Mutating a minibinder against a Eubacterium ANTAR domain-containing protein

The target is an ANTAR domain-containing protein from Eubacterium.

Target sequence: MNDVNVFIAFSKKETALAIAKMVISSGYRVASVSTNIVDTIHNVSYYKDGVIICDCGKNGAYLKEAIYDLSDSFSVVVIGNREQLAGYSGDRIFKLAVPLKKNDLMCSLDMLSTVESSYMPTINSKNDDELKMIDRAKRVLIDVYSMTESQAHRYMQKKSMDTGRKMADIARIIIET

Starting binder sequence: DPDEDNLTFKSLFYRDEILYVTFENEKTGEEITREYPVPEEELPPFDDSLLDYLLKLEKEKAAAANQ

A model of the two together, with the target as the first chain:
């Protein structure tokens, strides 16, 4: 079981429980299931890190602004249709389109938890092969994990900085997940 | 106790070996939170069966209070 704590906020109870089942069956811990994001923000306040999974609409709109009041180690996965998701942007806001596939959710959670646990200091490199690997990792983050190019780039830079690993090493980890 | 069937689920939260469940009475708007000590190794999955069980416990408490 992974160490990441997952907090689920969906307006419809049935959807919230279905998401919780999907998360648990993928080997992740669910700390909270709520129908209102305000309850979720209260529950999250006891933790320093985690992943919030929520629907669009009122919950997602509230979280767009509230995420900046949370620790930098929190990420949000917003689930909705393309039109709903078009209104969402931000460094720590990740988007998954309906119909939701278990594998897409699993990959998003695995990526968010794996990079955090792979801390090792490194120094930057100026190798053409390494630049291509960085570009491949960005494509994985964009295509599989629903990041924008800007989110993917900044995510990798932050992880490189926080761990002291060079960008190519971060890229290799991302590609191998 | 005719309003007991109008309880709506709001939140499940587990921290420090305590399971918190919150219901709202749809008629009065009152929120009810209960705490259940549950060791981590005994924590059931968050599913409809757990919610149904917790709702039954709340109804039983309401019935006992009317005695």
């Amino acid at each position: 079981m992974n160490d990441v704590n997952v907090f689920i906020a969906f307006s419809k109870k049935e959807t919230a429980l279905a998401i919780a089942k999907m998360v648990i069956s993928s080997g992740y811990r669910v700390a909270s299931v709520s129908t209102n994001i305000v309850d979720t923000i209260h529950n999250v306040s006891y933790y320093k890190d985690g992943v919030i999974i929520c629907d669009c609409g009122k919950n997602g709109a509230y979280l767009k602004e509230a995420i900046y009041d949370l620790s930098d180690s929190f990420s949000v996965v917003v689930i909705g249709n393309r039109e709903q998701l078009a209104g969402y942007s931000g460094d720590r806001i990740f988007k998954l389109a309906v119909p939701l596939k278990k594998n897409d959710l699993m990959c998003s959670l695995d990526m968010l938890s794996t990079v955090e646990s792979s801390y090792m200091p490194t120094i930057n490199s100026k190798n053409d092969d390494e630049l291509k690997m960085i570009d491949r990792a960005k494509r994985v983050l964009i295509d599989v994990y629903s990041m924008t190019e800007s989110q993917a780039h900044r995510y990798m830079q932050k992880k490189s900085m926080d761990t002291g690993r060079k960008m190519a090493d971060i890229a290799r980890i991302i590609i191998e997940t | 106790d005719p309003d007991e069937d109008n309880l709506t689920f709001k939140s499940l939260f587990y921290r420090d070996e305590i399971l918190y469940v919150t219901f709202e009475n749809e008629k009065t708007g009152e929120e009810i939170t209960r705490e259940y000590p549950v060791p981590e190794e005994e924590l059931p999955p968050f599913d409809d069966s757990l919610l149904d069980y917790l709702l039954k416990l709340e109804k039983e408490k309401a019935a006992a209070a009317n005695q």

All structures and binding changes described here are computed predictions, not measurements.

Problem: Is F9H/E40K/D47W a predicted upgrade over the starting binder? Binder F9, on the first strand, lies against target K13, V33 and T35. In the binder's second helix, E40 forms a salt bridge with target R29, and D47 grazes target L17.

Solution: No, it's a large predicted downgrade, with no reliable binding pose, so the starting design remains the parent. Histidine is more polar than phenylalanine, and lysine could repel target R29, but these possible costs cannot be separated.

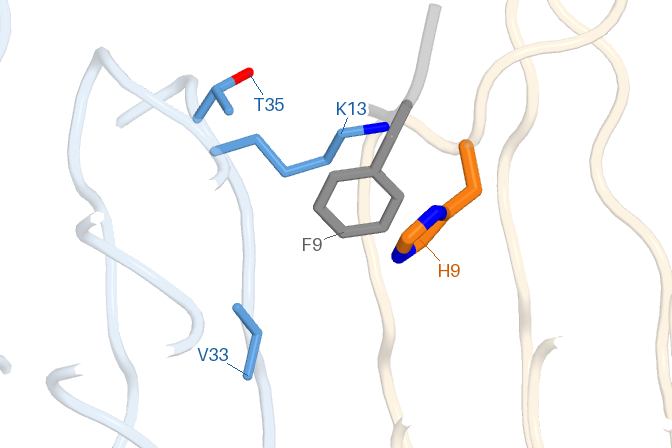
F9H beside target K13, V33 and T35, with the old side chain gray, the new one orange and target residues blue. Here and below, any dashes link polar atoms that lie close in one sampled model; a bond that most other predictions lack is treated as absent in the text.

Problem: Imagine the parent carrying F46I/D47E/L51R. In the second helix, F46 rests on target V30 and V33, D47 skims target L17, and L51 meets target K13 and L17. How would affinity compare?

Solution: Predicted affinity is far lower, and no convincing complex forms. Losing the aromatic ring may uncover the target's valines, while arginine may bring unwelcome positive charge near target K13.

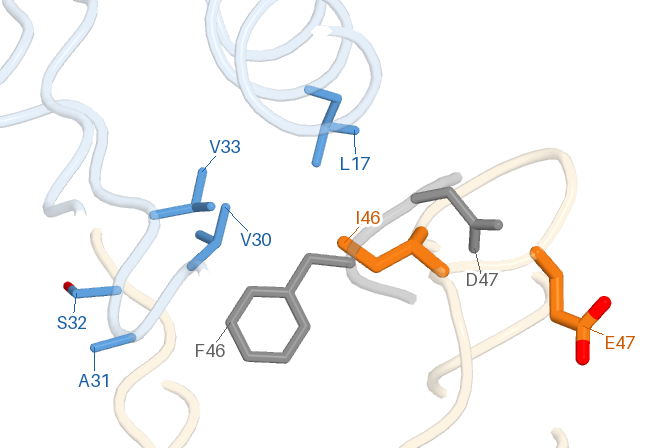
F46I/D47E with target L17, V30 and V33.

Problem: Does K10R reduce affinity? Binder K10, on the first strand, shares a backbone hydrogen bond with target T35.

Solution: No, predicted affinity increases, and this variant becomes the parent. R10 keeps the backbone bond, touches target N36 and forms a salt bridge with target D39, while binder F9 gains a backbone hydrogen bond to target T35. Arginine's longer reach and broad charged tip probably suit the aspartate better.

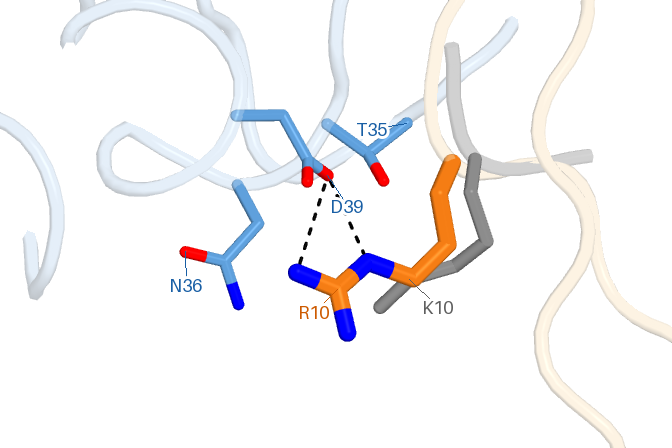
K10R with target T35, N36 and D39.

Problem: Is L12S/Y14S/R15L an upgrade for binding? Along the first strand, L12 hydrogen-bonds through backbone to target S32 and V33, Y14 pairs with the backbone of target A31, and R15 leans on target Y46 and Y47.

Solution: No, it's a steep predicted downgrade, without a dependable pose. Serine can make the same backbone bonds but may support the strand less well, and leucine may fit the target's tyrosines less well than arginine.

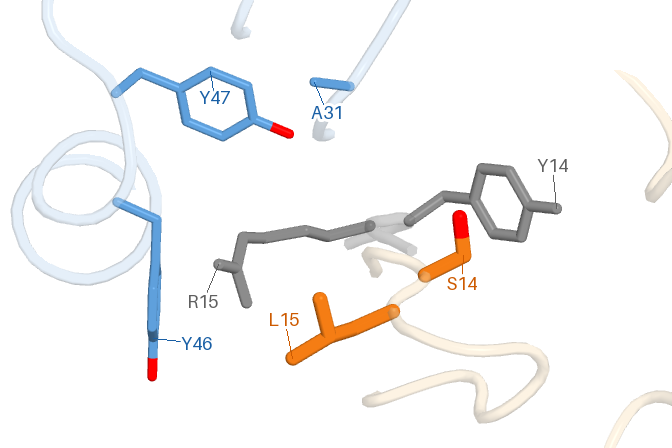
Y14S/R15L with target A31, Y46 and Y47.

Problem: Suppose a variant differs from the parent only by R10W/Y14F/R15L/F46W. Binder R10 bridges to target D39, Y14 pairs with target A31, R15 contacts target Y46 and Y47, and F46 covers target V30 and V33. How would its affinity compare?

Solution: Computed affinity is much lower, and the binder's placement is uncertain. Tryptophan at position 10 cannot keep the salt bridge, and either new tryptophan could crowd the interface, though no mutation is tested alone.

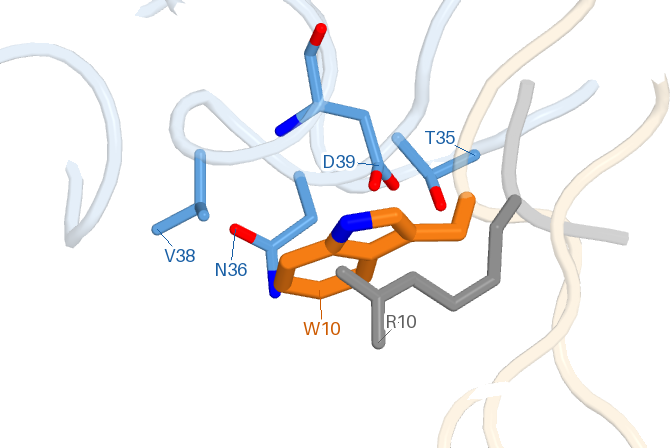
R10W with target T35, N36, V38 and D39.

Problem: Does F13L weaken binding? Binder F13, on the first strand, nestles against target N43, Y46 and Y47.

Solution: No, modelled affinity seems steady, and the parent keeps F13. Leucine still reaches target N43 and Y46 but not Y47, and binder S11 stops resting on target S34. A smaller hydrophobic side chain apparently suffices here.

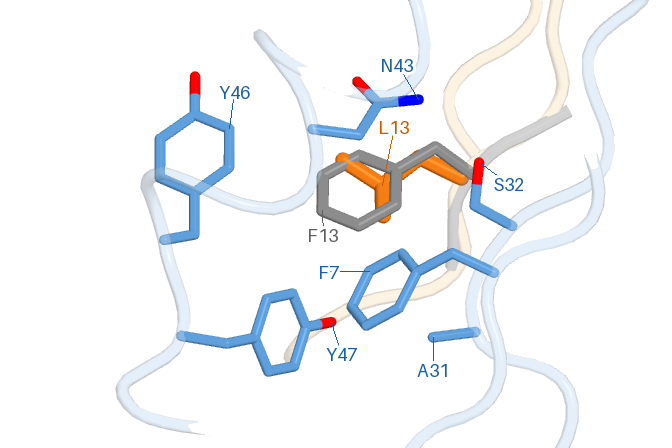
F13L with target N43, Y46, Y47 and nearby residues.

Problem: Is L12K/F13H/Y14L/R15Y an upgrade over the parent? Binder L12 and Y14 pair with the backbone of target V33 and A31, while binder F13 and R15 both touch target Y46 and Y47.

Solution: No, it's a severe predicted downgrade, with no trustworthy pose. Placing a charge and a polar ring in a hydrophobic stretch may disturb the strand pairing, although losing R15 could also matter.

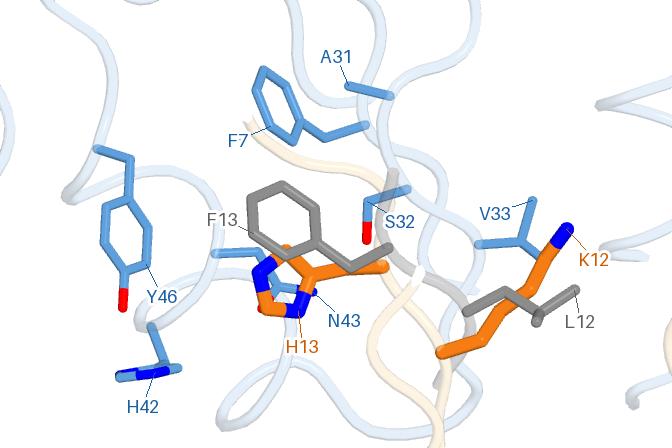
L12K/F13H with target S32, V33, N43 and Y46.

Problem: Picture the parent with F9K/L12H/F46Y. Binder F9 contacts target K13 and T35, L12 pairs with target V33, and F46 sits on target V30 and V33. How would affinity compare?

Solution: Expected affinity is far lower, and no clear binding mode emerges. Every mutation adds polarity around a largely hydrophobic patch, a plausible cost, and the lysine may also repel target K13.

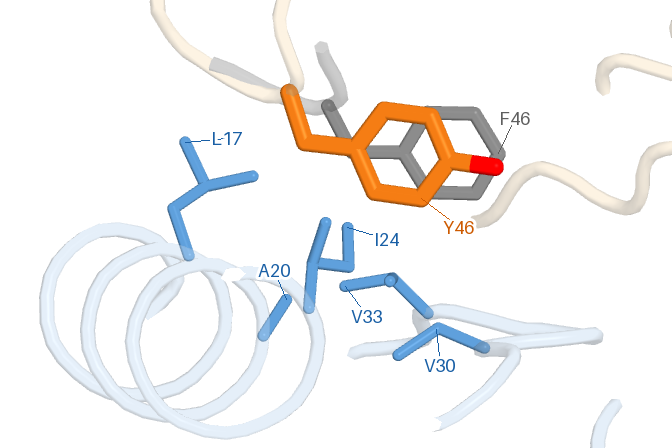
F46Y with target L17, A20, I24, V30 and V33.

Problem: Does Y14L/E31K/L51Q reduce affinity? Binder Y14 bonds to the backbone of target A31, E31 on the third strand lies near the like-charged target D39, and L51 touches target K13 and L17.

Solution: No, predicted affinity is about level, and the parent stays. L14 preserves the backbone bond, suggesting that the ring is dispensable. K31 only brushes target D39, and Q51 makes no lasting contact. Binder S11 trades hydrogen bonds to target S34 and N43 for bonding to target D39, and binder L12 settles against target V33. Relieved repulsion may offset the lost leucine packing.

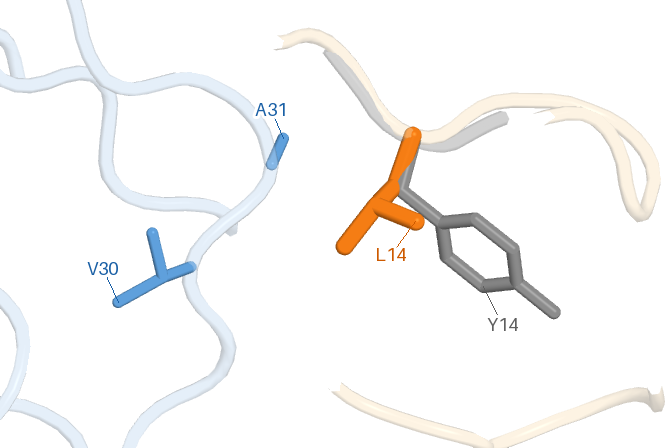
Y14L with target V30 and A31.

Problem: Is F9V/R10A/L12F/R15E an upgrade for binding? On the first strand, F9 meets target K13 and T35, R10 bridges to target D39, L12 pairs with target V33, and R15 lies along target Y46 and Y47.

Solution: No, it's a major computed downgrade, leaving the pose unresolved. Alanine cannot form the salt bridge, which probably contributes, but the other changes in size and charge may matter as much.

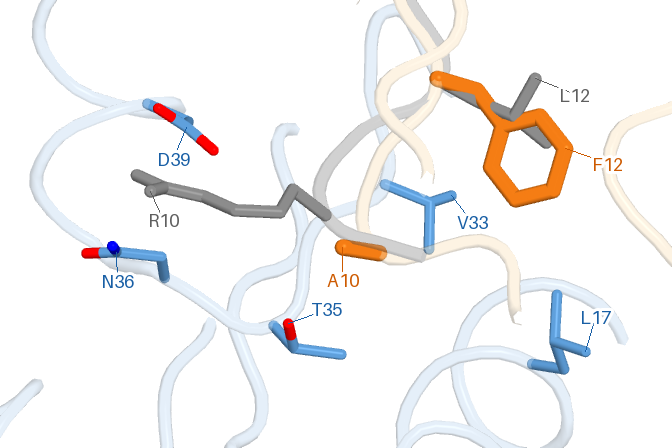
R10A/L12F with target V33, T35, N36 and D39.

Problem: Imagine changing only D47Q/D48I/L51I in the second helix. Binder D47 hardly reaches target L17, D48 forms a salt bridge with target K13, and L51 contacts target K13 and L17. How would affinity compare?

Solution: Predicted affinity is higher, making this variant the parent. The pose shifts: Q47 and I48 both meet target I24, Q47 hydrogen-bonds to the backbone of target V30, and I51 fits against target L17, A20 and K21. Binder T8 gains a hydrogen bond to target K13, and binder F9 and L12 gain packing against target L17 and V33, respectively. Better coverage of the target helix's hydrophobic face probably outweighs losing the D48 salt bridge and some strand contacts, with credit going to the mutations as a group.

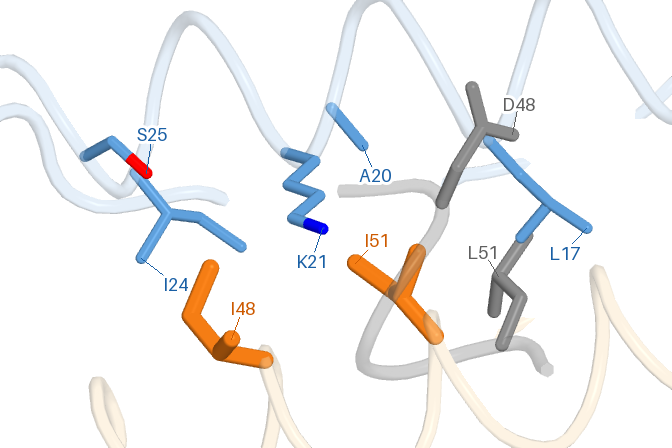
D48I/L51I with target L17, A20, K21 and I24.

Problem: Does S11Q/F13P/L55E lower affinity? Binder S11 touches target S34, F13 contacts target N43, Y46 and Y47, and L55 in the second helix rests on target E14 and L17.

Solution: Yes, modelled affinity falls sharply, with no credible pose. Proline lacks a backbone amide hydrogen and tends to disrupt strands, which could explain why it differs from the tolerated leucine. The new glutamate may also repel target E14.

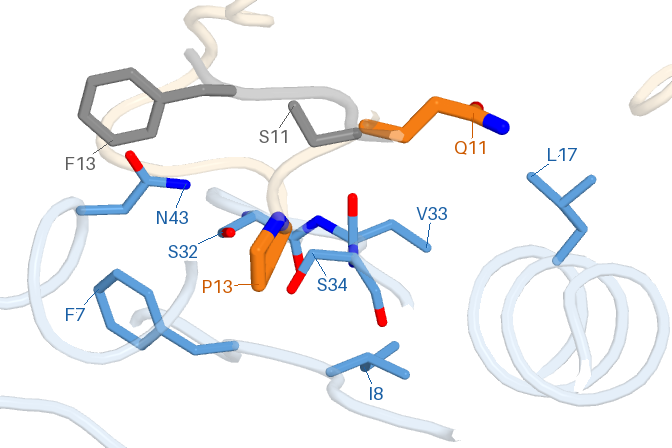
S11Q/F13P with target S32, V33, S34 and N43.

Problem: Is E40D an upgrade over the parent? Binder E40 forms a salt bridge with target R29.

Solution: No, it's a predicted sideways move, and E40 stays. The shorter aspartate makes the same salt bridge, so charge seems to matter more than length.

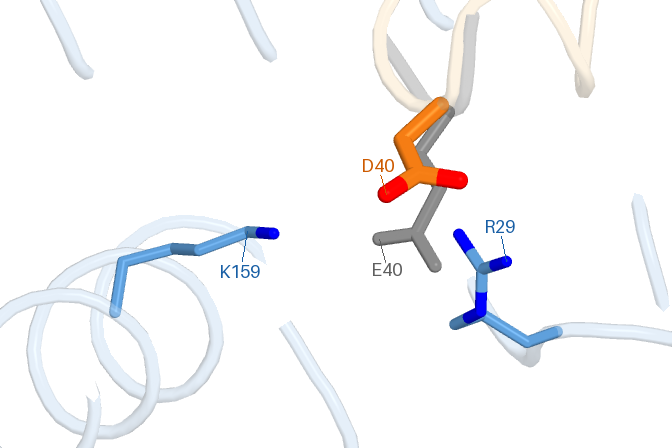
E40D with target R29 and K159.

Problem: Consider the parent with S11N/E40S/L43N/L55H. Binder S11 sits against target S34. In the second helix, E40 pairs with target R29, L43 grazes target V30, and L55 covers target E14 and L17. How would affinity compare?

Solution: Computed affinity is lower, so the parent is kept. N11 hydrogen-bonds to target S34 and N43, and H55 touches target E14, L17 and A18, but S40 and N43 of the binder make no stable target contact. Losing the salt bridge and both leucines may cost more than the new contacts return.

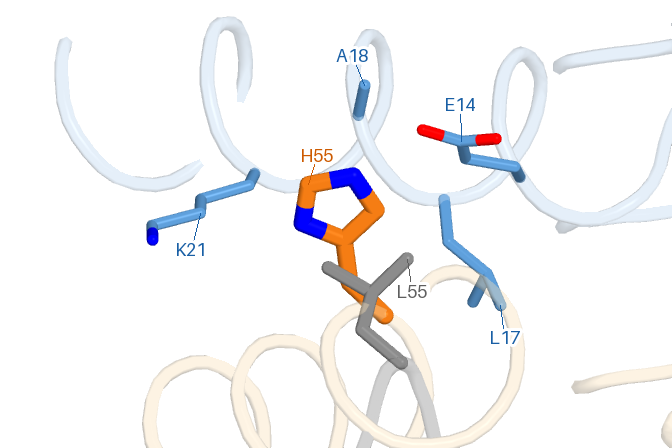
L55H with target E14, L17, A18 and K21.

Problem: Does D1G/T8S/N25D/E58I reduce affinity? Binder D1, in a loop, and N25, on the second strand, have no persistent target contact. T8 on the first strand touches and hydrogen-bonds to target K13, while E58 in the second helix lies against target K13 and the like-charged E14.

Solution: No, predicted affinity rises, and the variant becomes the parent. S8 keeps the hydrogen bond, G1 and D25 remain out of steady contact, and I58 still lies against target K13 and E14. Removing repulsion while preserving packing is the likeliest reason, though E58I is not tested alone.

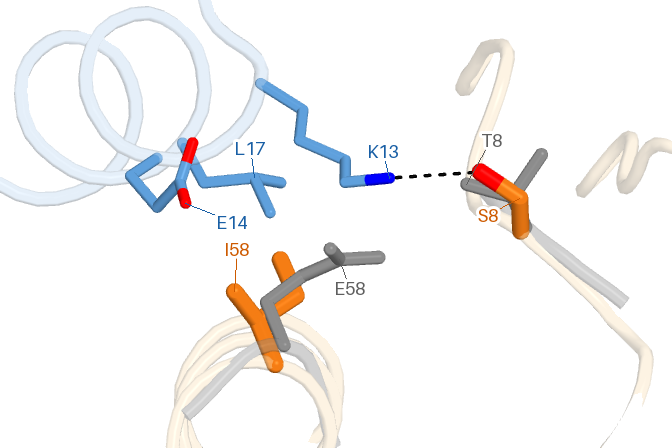
T8S/E58I with target K13, E14 and L17.

The best design carries D1G/T8S/K10R/N25D/D47Q/D48I/L51I/E58I and is predicted to bind far better than the start.

Final binder sequence: GPDEDNLSFRSLFYRDEILYVTFEDEKTGEEITREYPVPEEELPPFQISLIDYLLKLIKEKAAAANQ

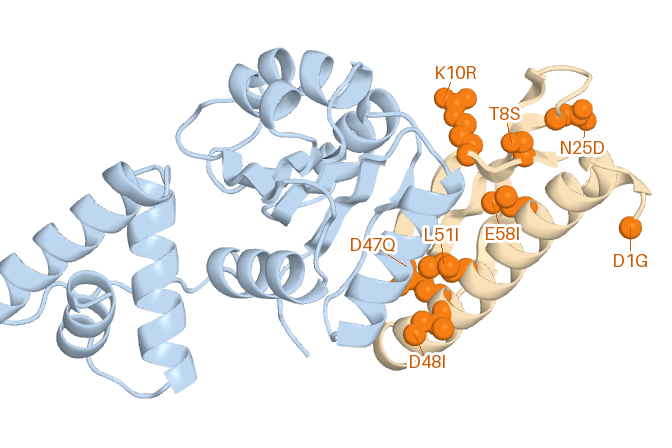
The final complex, with the target pale blue, the binder pale orange and side chains that differ from the start as orange spheres.

The predictions favor a binder strand whose positions 10, 12 and 14 pair with the backbone of target T35, V33 and A31. Arginine at binder position 10 reaches target D39, hydrophobic side chains at 9 and 12 cover target V33, and either phenylalanine or leucine at 13 suits target Y46.

In the binder's second helix, they favor an acidic residue at 40 for target R29, glutamine at 47 for the backbone of target V30, and hydrophobic side chains at 48, 51, 54, 55 and 58 along the target helix from K13 to I24.

They argue against proline in the pairing strand and like charges facing target E14 or R29. Every variant altering binder F9, L12, R15 or F46 is predicted to bind far worse, so these are prudent to keep, although each is changed only alongside other mutations and F46 is not among the final design's main contacts.